Researcher: The target is the chaperone modulatory protein CbpM from Rhodospirillales, and the binder is a 70-residue minibinder.

Target sequence: MPTFDEIIRVHRIERTQLQTWIEQRWVRPTTTAVGYVFDEVDEARITLIQEMRAEFLVNDDALEVVLSLLDQLYATRQALRRIEQAMEALPESVREQIKAILRQPETNE

Starting binder: SNKQHFKMTKRLVEEMEALGSEEPDVVGYLKLAKKNLKKAKKEDEGSLPAMTFIFLGFLAVKTAYLIALH

In silico complex, binder last:
Amino acid sequence: MPTFDEIIRVHRIERTQLQTWIEQRWVRPTTTAVGYVFDEVDEARITLIQEMRAEFLVNDDALEVVLSLLDQLYATRQALRRIEQAMEALPESVREQIKAILRQPETNE
Amino acid sequence: SNKQHFKMTKRLVEEMEALGSEEPDVVGYLKLAKKNLKKAKKEDEGSLPAMTFIFLGFLAVKTAYLIALH
Repeated sequence: MPTFDEIIRVHRIERTQLQTWIEQRWVRPTTTAVGYVFDEVDEARITLIQEMRAEFLVNDDALEVVLSLLDQLYATRQALRRIEQAMEALPESVREQIKAILRQPETNE
Repeated sequence: SNKQHFKMTKRLVEEMEALGSEEPDVVGYLKLAKKNLKKAKKEDEGSLPAMTFIFLGFLAVKTAYLIALH
């Protein structure tokens, strides 16, 4: 997994800018005893931030909203995956009943 | 340029489709990206609506990419 200095080199980002993004929680690398390490999600976020700022000229206020929405989306997906994993312990007939209920469109009259 | 951003976004959509994900959210965001790229082509080159559609397509495909990584 890339380190802070490797990210600066590979992504051509200024040191102080990357530090600012980490402080703002726009990028959230893992903290280890020897410093930050970045996974593929971290690198994809760095690239997204750079593209939005440089190529599409999105201001930092709008960028914060976009990144916050992506965080909420991921948190919701994780919660759903945990529910789905818990459902795997149920008998198939019960699981299929739940899935059928979830497929029903809600009718509000 | 808008032309470069359109081409980059379209290439990323093609690469994501080649991965063959059946994840509904990934498929949905890829479909949304393609819809916005199509709308961008119908607008005058360099116009604000064209730029807006290209950006929305870009954001949609990047969202699909981030979902696929998780």

What is the site like?

Modeller: It is mostly helical and lies between target Glu40 and Arg81, with a short loop at Leu57 and Val58. It mixes hydrophobic residues with glutamates and arginines. All the structures and outcomes here are computed predictions, untested by experiment. The starting binder, our current lead, has no reliable pose on the target.

Researcher: What happens with tyrosine in place of Lys62, in the binder's third helix?

Modeller: The mutant ranks worse, so lysine stays. The swap exchanges a flexible, positive side chain for an aromatic one, but neither design is placed reliably enough for contacts to explain the result.

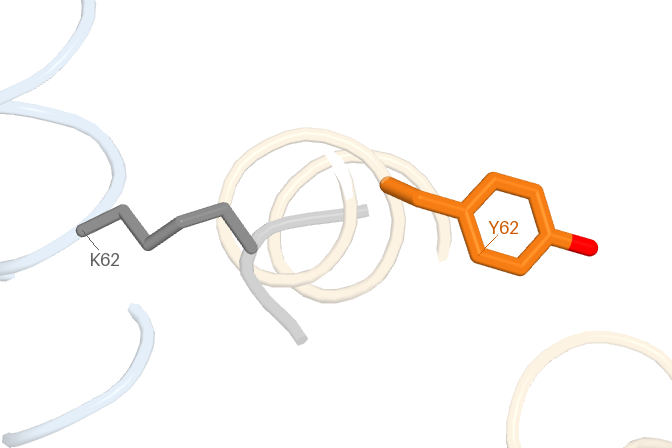
Tyrosine (orange) in place of Lys62 (gray), with the old binder laid onto the new pose; target residues, blue in close-ups, are too distant to be drawn here. Each close-up shows one of several predicted models, with close polar atoms joined by dashes; the description keeps to bonds found in a majority of the models.

Researcher: And isoleucine in place of Phe55, in the same helix?

Modeller: That is inferior by the score and is dropped. An aromatic ring gives way to a smaller, branched group, though with both poses uncertain I cannot point to a lost contact.

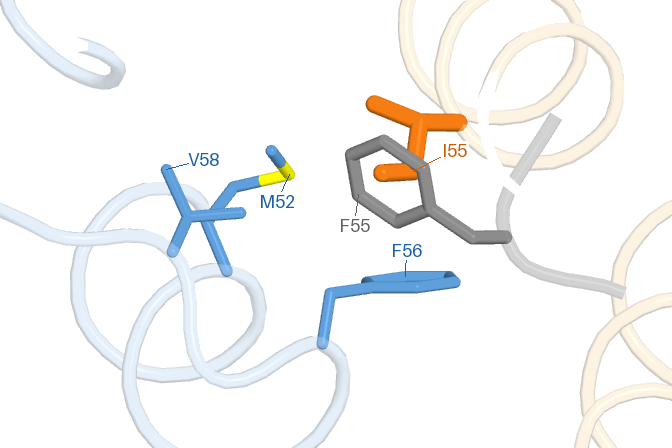
Isoleucine in place of Phe55, with target Met52, Phe56 and Val58.

Researcher: What about arginine in place of His5, in the first helix?

Modeller: It is predicted to improve binding, and this mutant becomes the current lead. There is now a credible pose, in which Arg5 hydrogen-bonds to the backbone of target Glu55 and rests against target Phe56. Arginine's length and hydrogen-bond donors probably let it reach a backbone carbonyl more easily than histidine can.

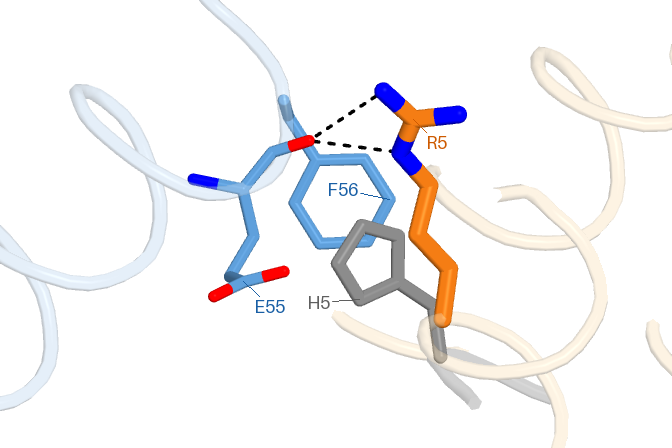
Arginine in place of His5, with target Glu55 and Phe56.

Researcher: How does glutamine in place of His70 fare, in the binder's terminal loop?

Modeller: It ranks better and is carried forward. Histidine lies against target Tyr74 and hydrogen-bonds to it. Glutamine still touches that ring but makes its hydrogen bond to target Arg77. Its flexible, neutral amide may be a better partner for the positive arginine.

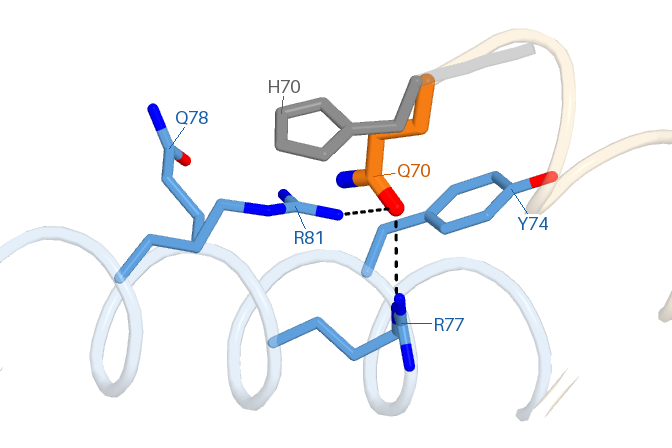
Glutamine in place of His70, with target Tyr74, Arg77, Gln78 and Arg81.

Researcher: What does aspartate in place of Ile54 do, in the third helix?

Modeller: It is predicted to impair binding severely. Ile54 sits against target Phe56, and with aspartate the binder has no dependable placement. A short, charged group is likely a poor substitute for hydrocarbon beside that ring.

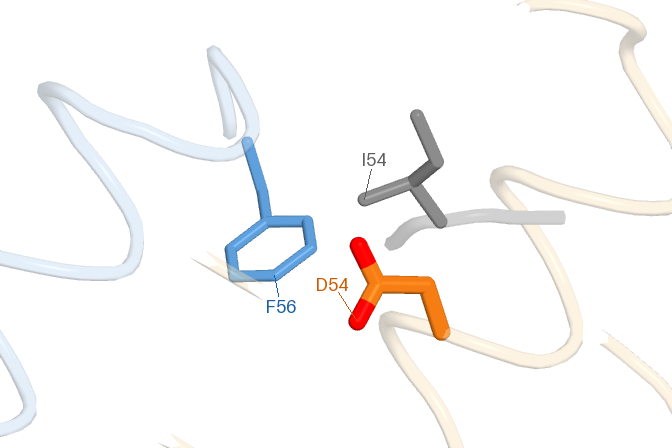
Aspartate in place of Ile54, beside target Phe56.

Researcher: And phenylalanine in place of Met8, in the first helix?

Modeller: By the model, this mutant is more likely to bind, so it becomes the current lead. Methionine touches target Glu55 and Phe56, whereas the ring lies along Glu51 and Glu55. Binder Phe58 also gains contact with target Met52. The flat ring may fit the glutamates' carbon stems and help the neighbouring packing settle.

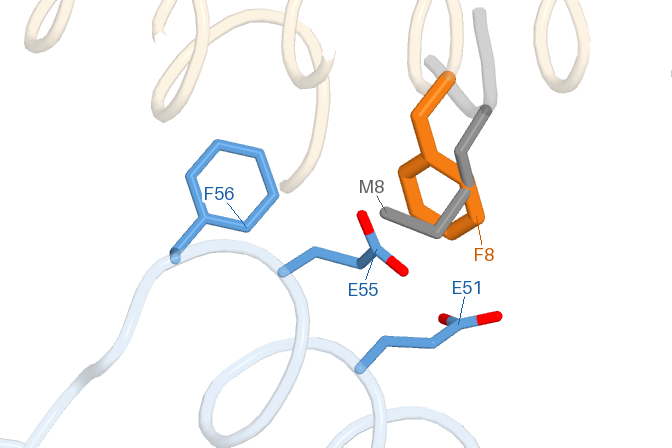
Phenylalanine in place of Met8, with target Glu51, Glu55 and Phe56.

Researcher: What comes of valine in place of Tyr65, in the third helix?

Modeller: That ranks far worse. Tyr65 covers target Ala44, and the valine mutant cannot be placed with confidence. Alanine projects so little that reaching it may require a long side chain, though size need not be the whole explanation.

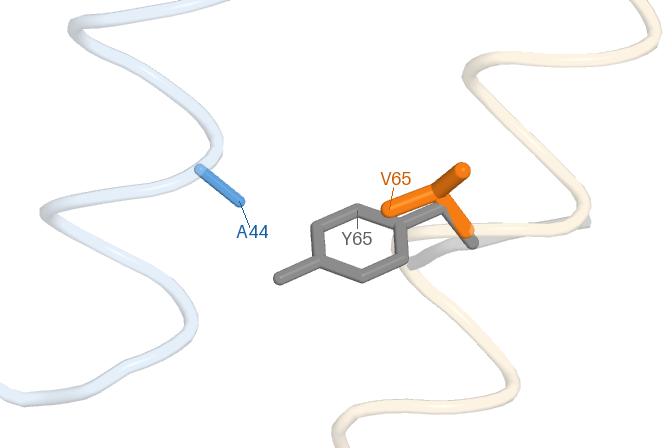
Valine in place of Tyr65, laid onto the current lead's pose beside target Ala44.

Researcher: How about methionine in place of Arg5?

Modeller: The mutant is far inferior by the score. In the current lead, Arg5 hydrogen-bonds to the backbone of target Glu55 and Phe56 while leaning on Phe56. With methionine the pose becomes uncertain. Its side chain is long but cannot donate those bonds, which suggests that reach alone is insufficient.

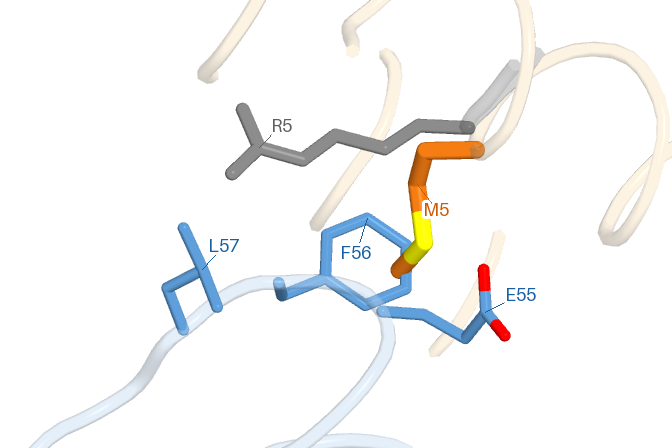
Methionine in place of Arg5, laid onto the current lead's pose near target Glu55, Phe56 and Leu57.

Researcher: And isoleucine in place of Thr63, in the third helix?

Modeller: It ranks about the same, so threonine stays. Thr63 only grazes target Leu70, while isoleucine nestles against Leu70 and Leu73. However, binder Leu59 loses its contact with target Val66, and the gain and loss may cancel.

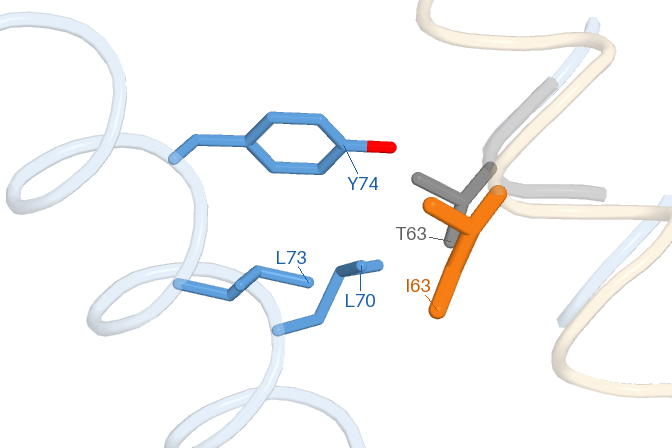
Isoleucine in place of Thr63, with target Leu70, Leu73 and Tyr74.

Researcher: What happens with histidine in place of Phe8?

Modeller: Predicted binding is essentially unchanged, and Phe8 remains. Histidine keeps the contacts with target Glu51 and Glu55 and adds a hydrogen bond to Glu51. Either modest ring seems to fit, and the new bond may only repay the cost of taking polar groups out of water.

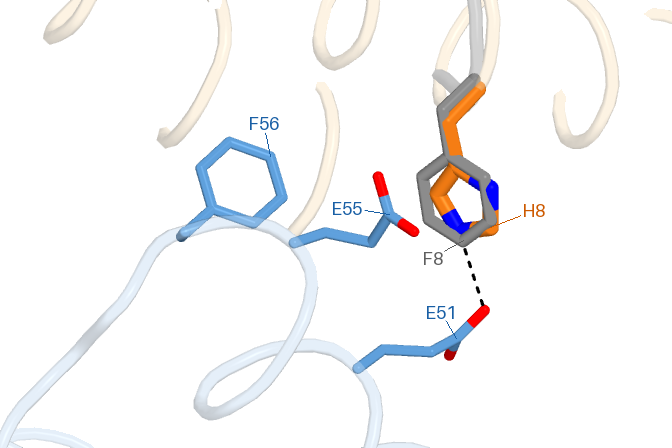
Histidine in place of Phe8, with target Glu51, Glu55 and Phe56.

Researcher: What about arginine in place of Lys62?

Modeller: The model makes this mutant much less likely to bind. Lys62 runs along target Leu48 and forms a salt bridge with target Glu51. Arginine preserves the charge but yields no trustworthy pose. Since tyrosine also ranks worse here, the position may need lysine's slim shape as well as its charge.

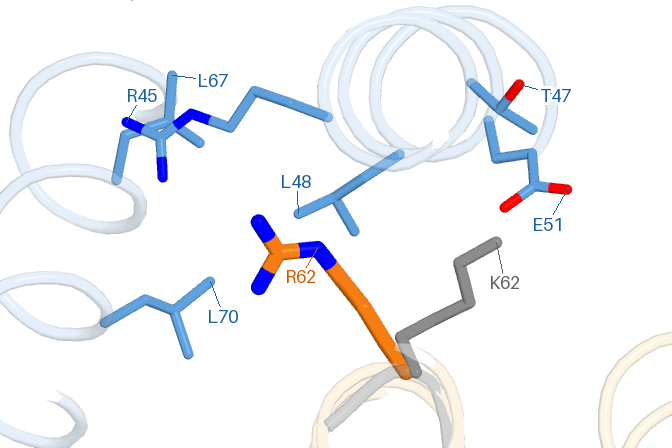
Arginine in place of Lys62, laid onto the current lead's pose among target residues including Thr47, Leu48 and Glu51.

Researcher: And histidine in place of Ile67, near the end of the third helix?

Modeller: It ranks far worse. Ile67 presses against target Arg77, and with histidine the placement is unclear. Arginine has a hydrocarbon stem beneath its charged tip, which may suit an aliphatic neighbour better than a polar ring.

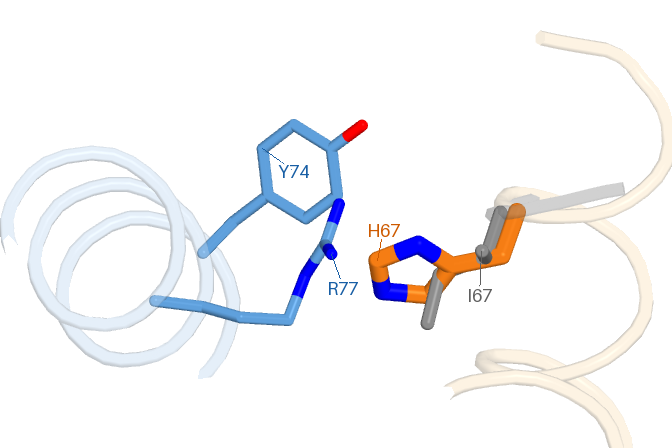
Histidine in place of Ile67, laid onto the current lead's pose near target Tyr74 and Arg77.

Researcher: How does valine in place of Phe55 fare?

Modeller: The swap is predicted to impair binding greatly. Phe55 spans a hydrophobic patch formed by target Met52, Phe56, Val58 and Val66, and valine leaves the pose unresolved. Both valine and isoleucine are probably too short to cover that patch.

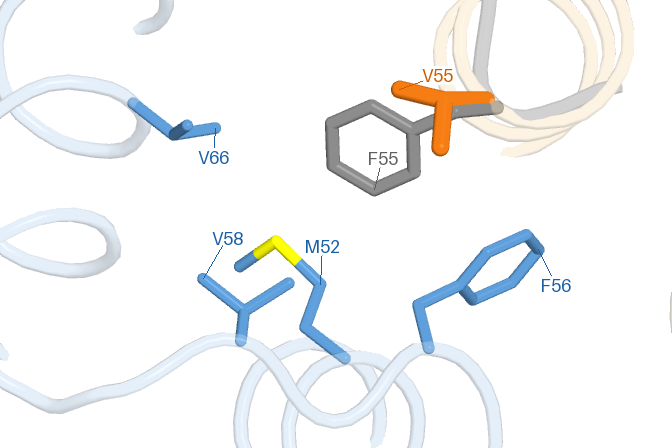
Valine in place of Phe55, laid onto the current lead's pose with target Met52, Phe56, Val58 and Val66.

Researcher: What does tryptophan in place of Phe8 do?

Modeller: By the score, it is far inferior. Like phenylalanine, it contacts target Glu51 and Glu55, and binder Glu23 gains a salt bridge with target Arg77. But binder Phe58 loses touch with target Met52. The larger ring may shift the binder enough to loosen the central packing, at a cost the salt bridge does not cover.

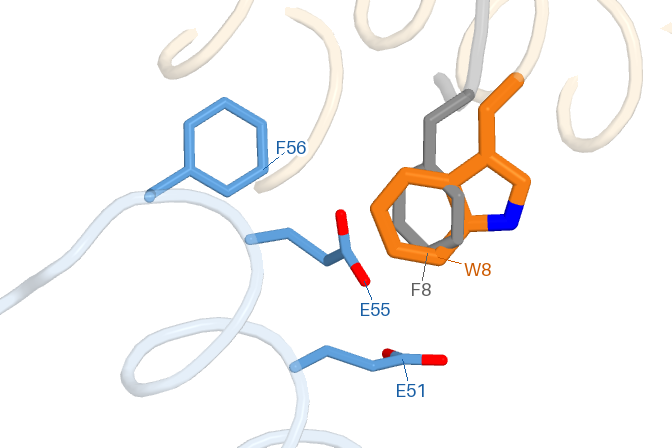
Tryptophan in place of Phe8, with target Glu51, Glu55 and Phe56.

Researcher: And phenylalanine in place of Arg5?

Modeller: That mutant ranks far worse and has no reliable pose. A ring could in principle lie against target Phe56 as arginine does, but phenylalanine's cannot hydrogen-bond to the backbone of Glu55 and Phe56. That again points to those bonds as important.

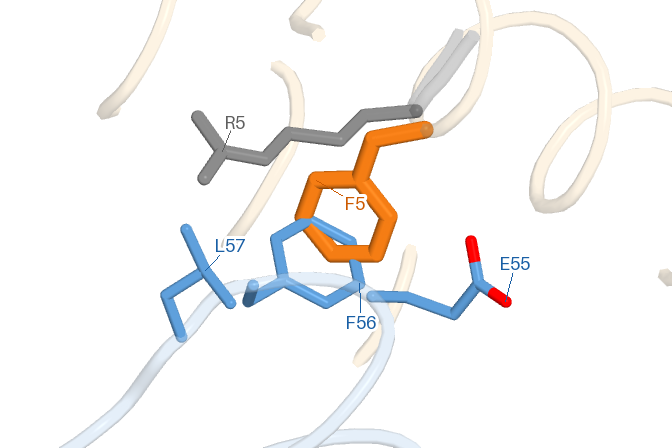
Phenylalanine in place of Arg5, laid onto the current lead's pose near target Glu55, Phe56 and Leu57.

Researcher: How about leucine in place of Phe58, in the third helix?

Modeller: The swap is predicted to impair binding heavily. Binder Phe58 sits among target Leu48, Glu51, Met52 and Phe56, and with leucine the model finds no convincing placement. Leucine is hydrophobic too, but probably lacks the breadth and flat face needed to meet these residues together.

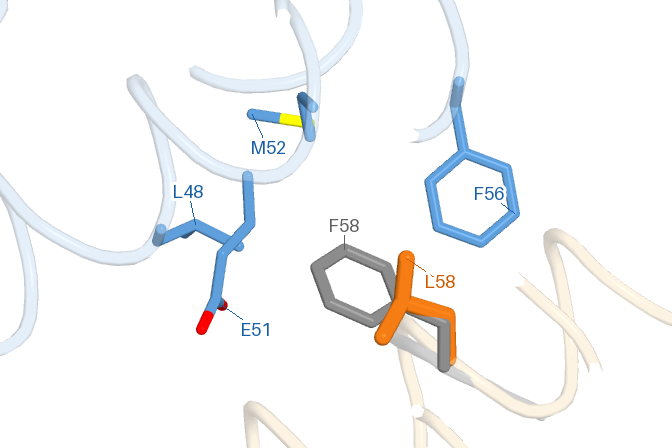
Leucine in place of Phe58, laid onto the current lead's pose with target Leu48, Glu51, Met52 and Phe56.

Researcher: What about proline in place of Arg5?

Modeller: It is much less likely to bind, by the model. Proline still touches target Phe56, but the hydrogen bonds to the target backbone disappear, as does the contact between binder Leu59 and target Val66. Proline may also disturb the first helix.

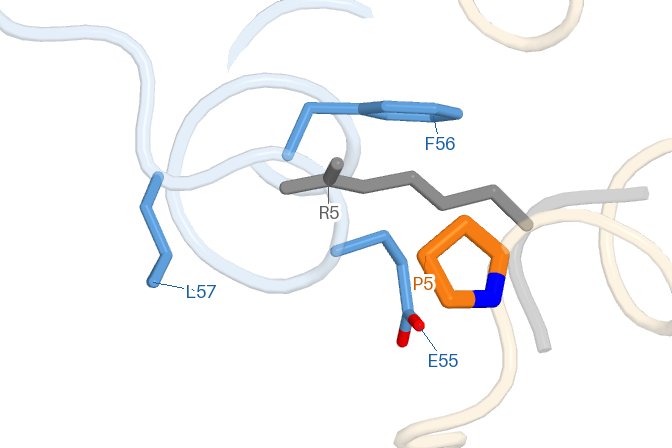
Proline in place of Arg5, with target Glu55, Phe56 and Leu57.

Researcher: What comes of phenylalanine in place of Tyr65?

Modeller: It is predicted to impair binding sharply. Only a hydroxyl is removed, yet the pose becomes doubtful, as it does with valine. Ring size alone therefore seems insufficient. Tyrosine's contact with target Ala44 does not explain why the hydroxyl matters.

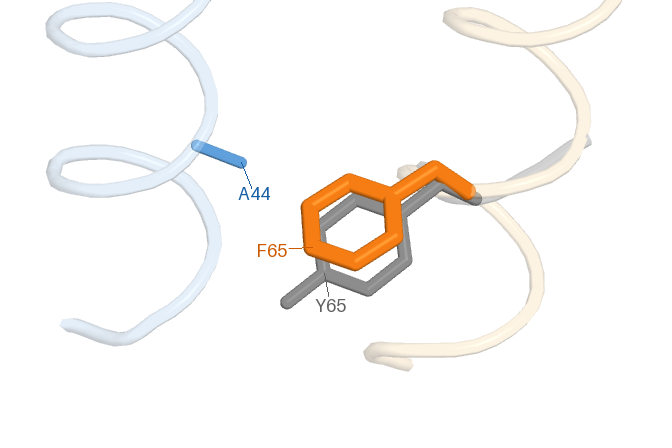
Phenylalanine in place of Tyr65, laid onto the current lead's pose beside target Ala44.

Researcher: And tyrosine in place of Met51, in the third helix?

Modeller: This mutant is superior by the score and becomes the current lead. Met51 makes no consistent contact with the target. Tyrosine lies against target Phe56 and hydrogen-bonds to its backbone, so the ring and hydroxyl together probably extend the interface.

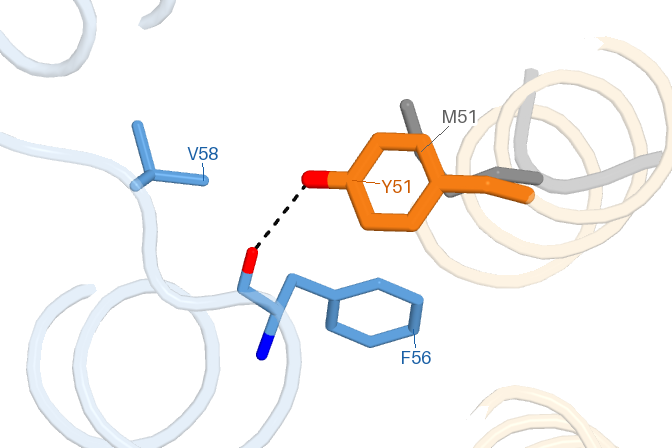
Tyrosine in place of Met51, with target Phe56 and Val58.

Researcher: Which design ranks best overall?

Modeller: The one with arginine in place of His5, phenylalanine in place of Met8, tyrosine in place of Met51 and glutamine in place of His70. It ranks far better than the start, and its interface is predicted with confidence.

Final binder: SNKQRFKFTKRLVEEMEALGSEEPDVVGYLKLAKKNLKKAKKEDEGSLPAYTFIFLGFLAVKTAYLIALQ

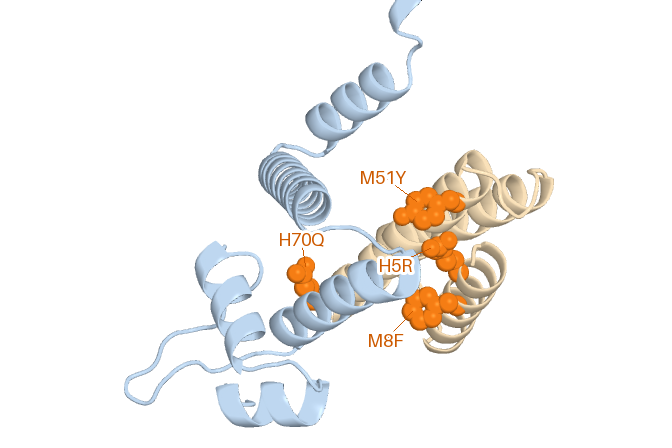
The whole final complex, with the target pale blue, the binder pale orange and the side chains that differ from the start as orange spheres.

Researcher: So what does this target want from a binder?

Modeller: The predictions favor a largely hydrophobic face on the binder's third helix. Phe55 and Phe58 spread their rings over target Met52 and Phe56, flanked by aliphatic binder Ile54 and Leu59. Further along, the model prefers lysine at 62 for target Glu51, tyrosine at 65 over target Ala44, and isoleucine at 67 against target Arg77. Glutamine outranks histidine at 70, although its contacts do not persist in the final complex.

Around target Glu55 and Phe56, the predictions favor side chains that both pack and hydrogen-bond to the backbone, as binder Arg5 and Tyr51 do. Position 8 suits a modest ring, either phenylalanine or histidine.

They disfavor smaller aliphatic groups at binder positions 55 and 58, aspartate at 54, histidine at 67, tryptophan at 8, and side chains without hydrogen-bond donors at 5. Even conservative swaps, arginine in place of Lys62 or phenylalanine in place of Tyr65, carry a large predicted cost.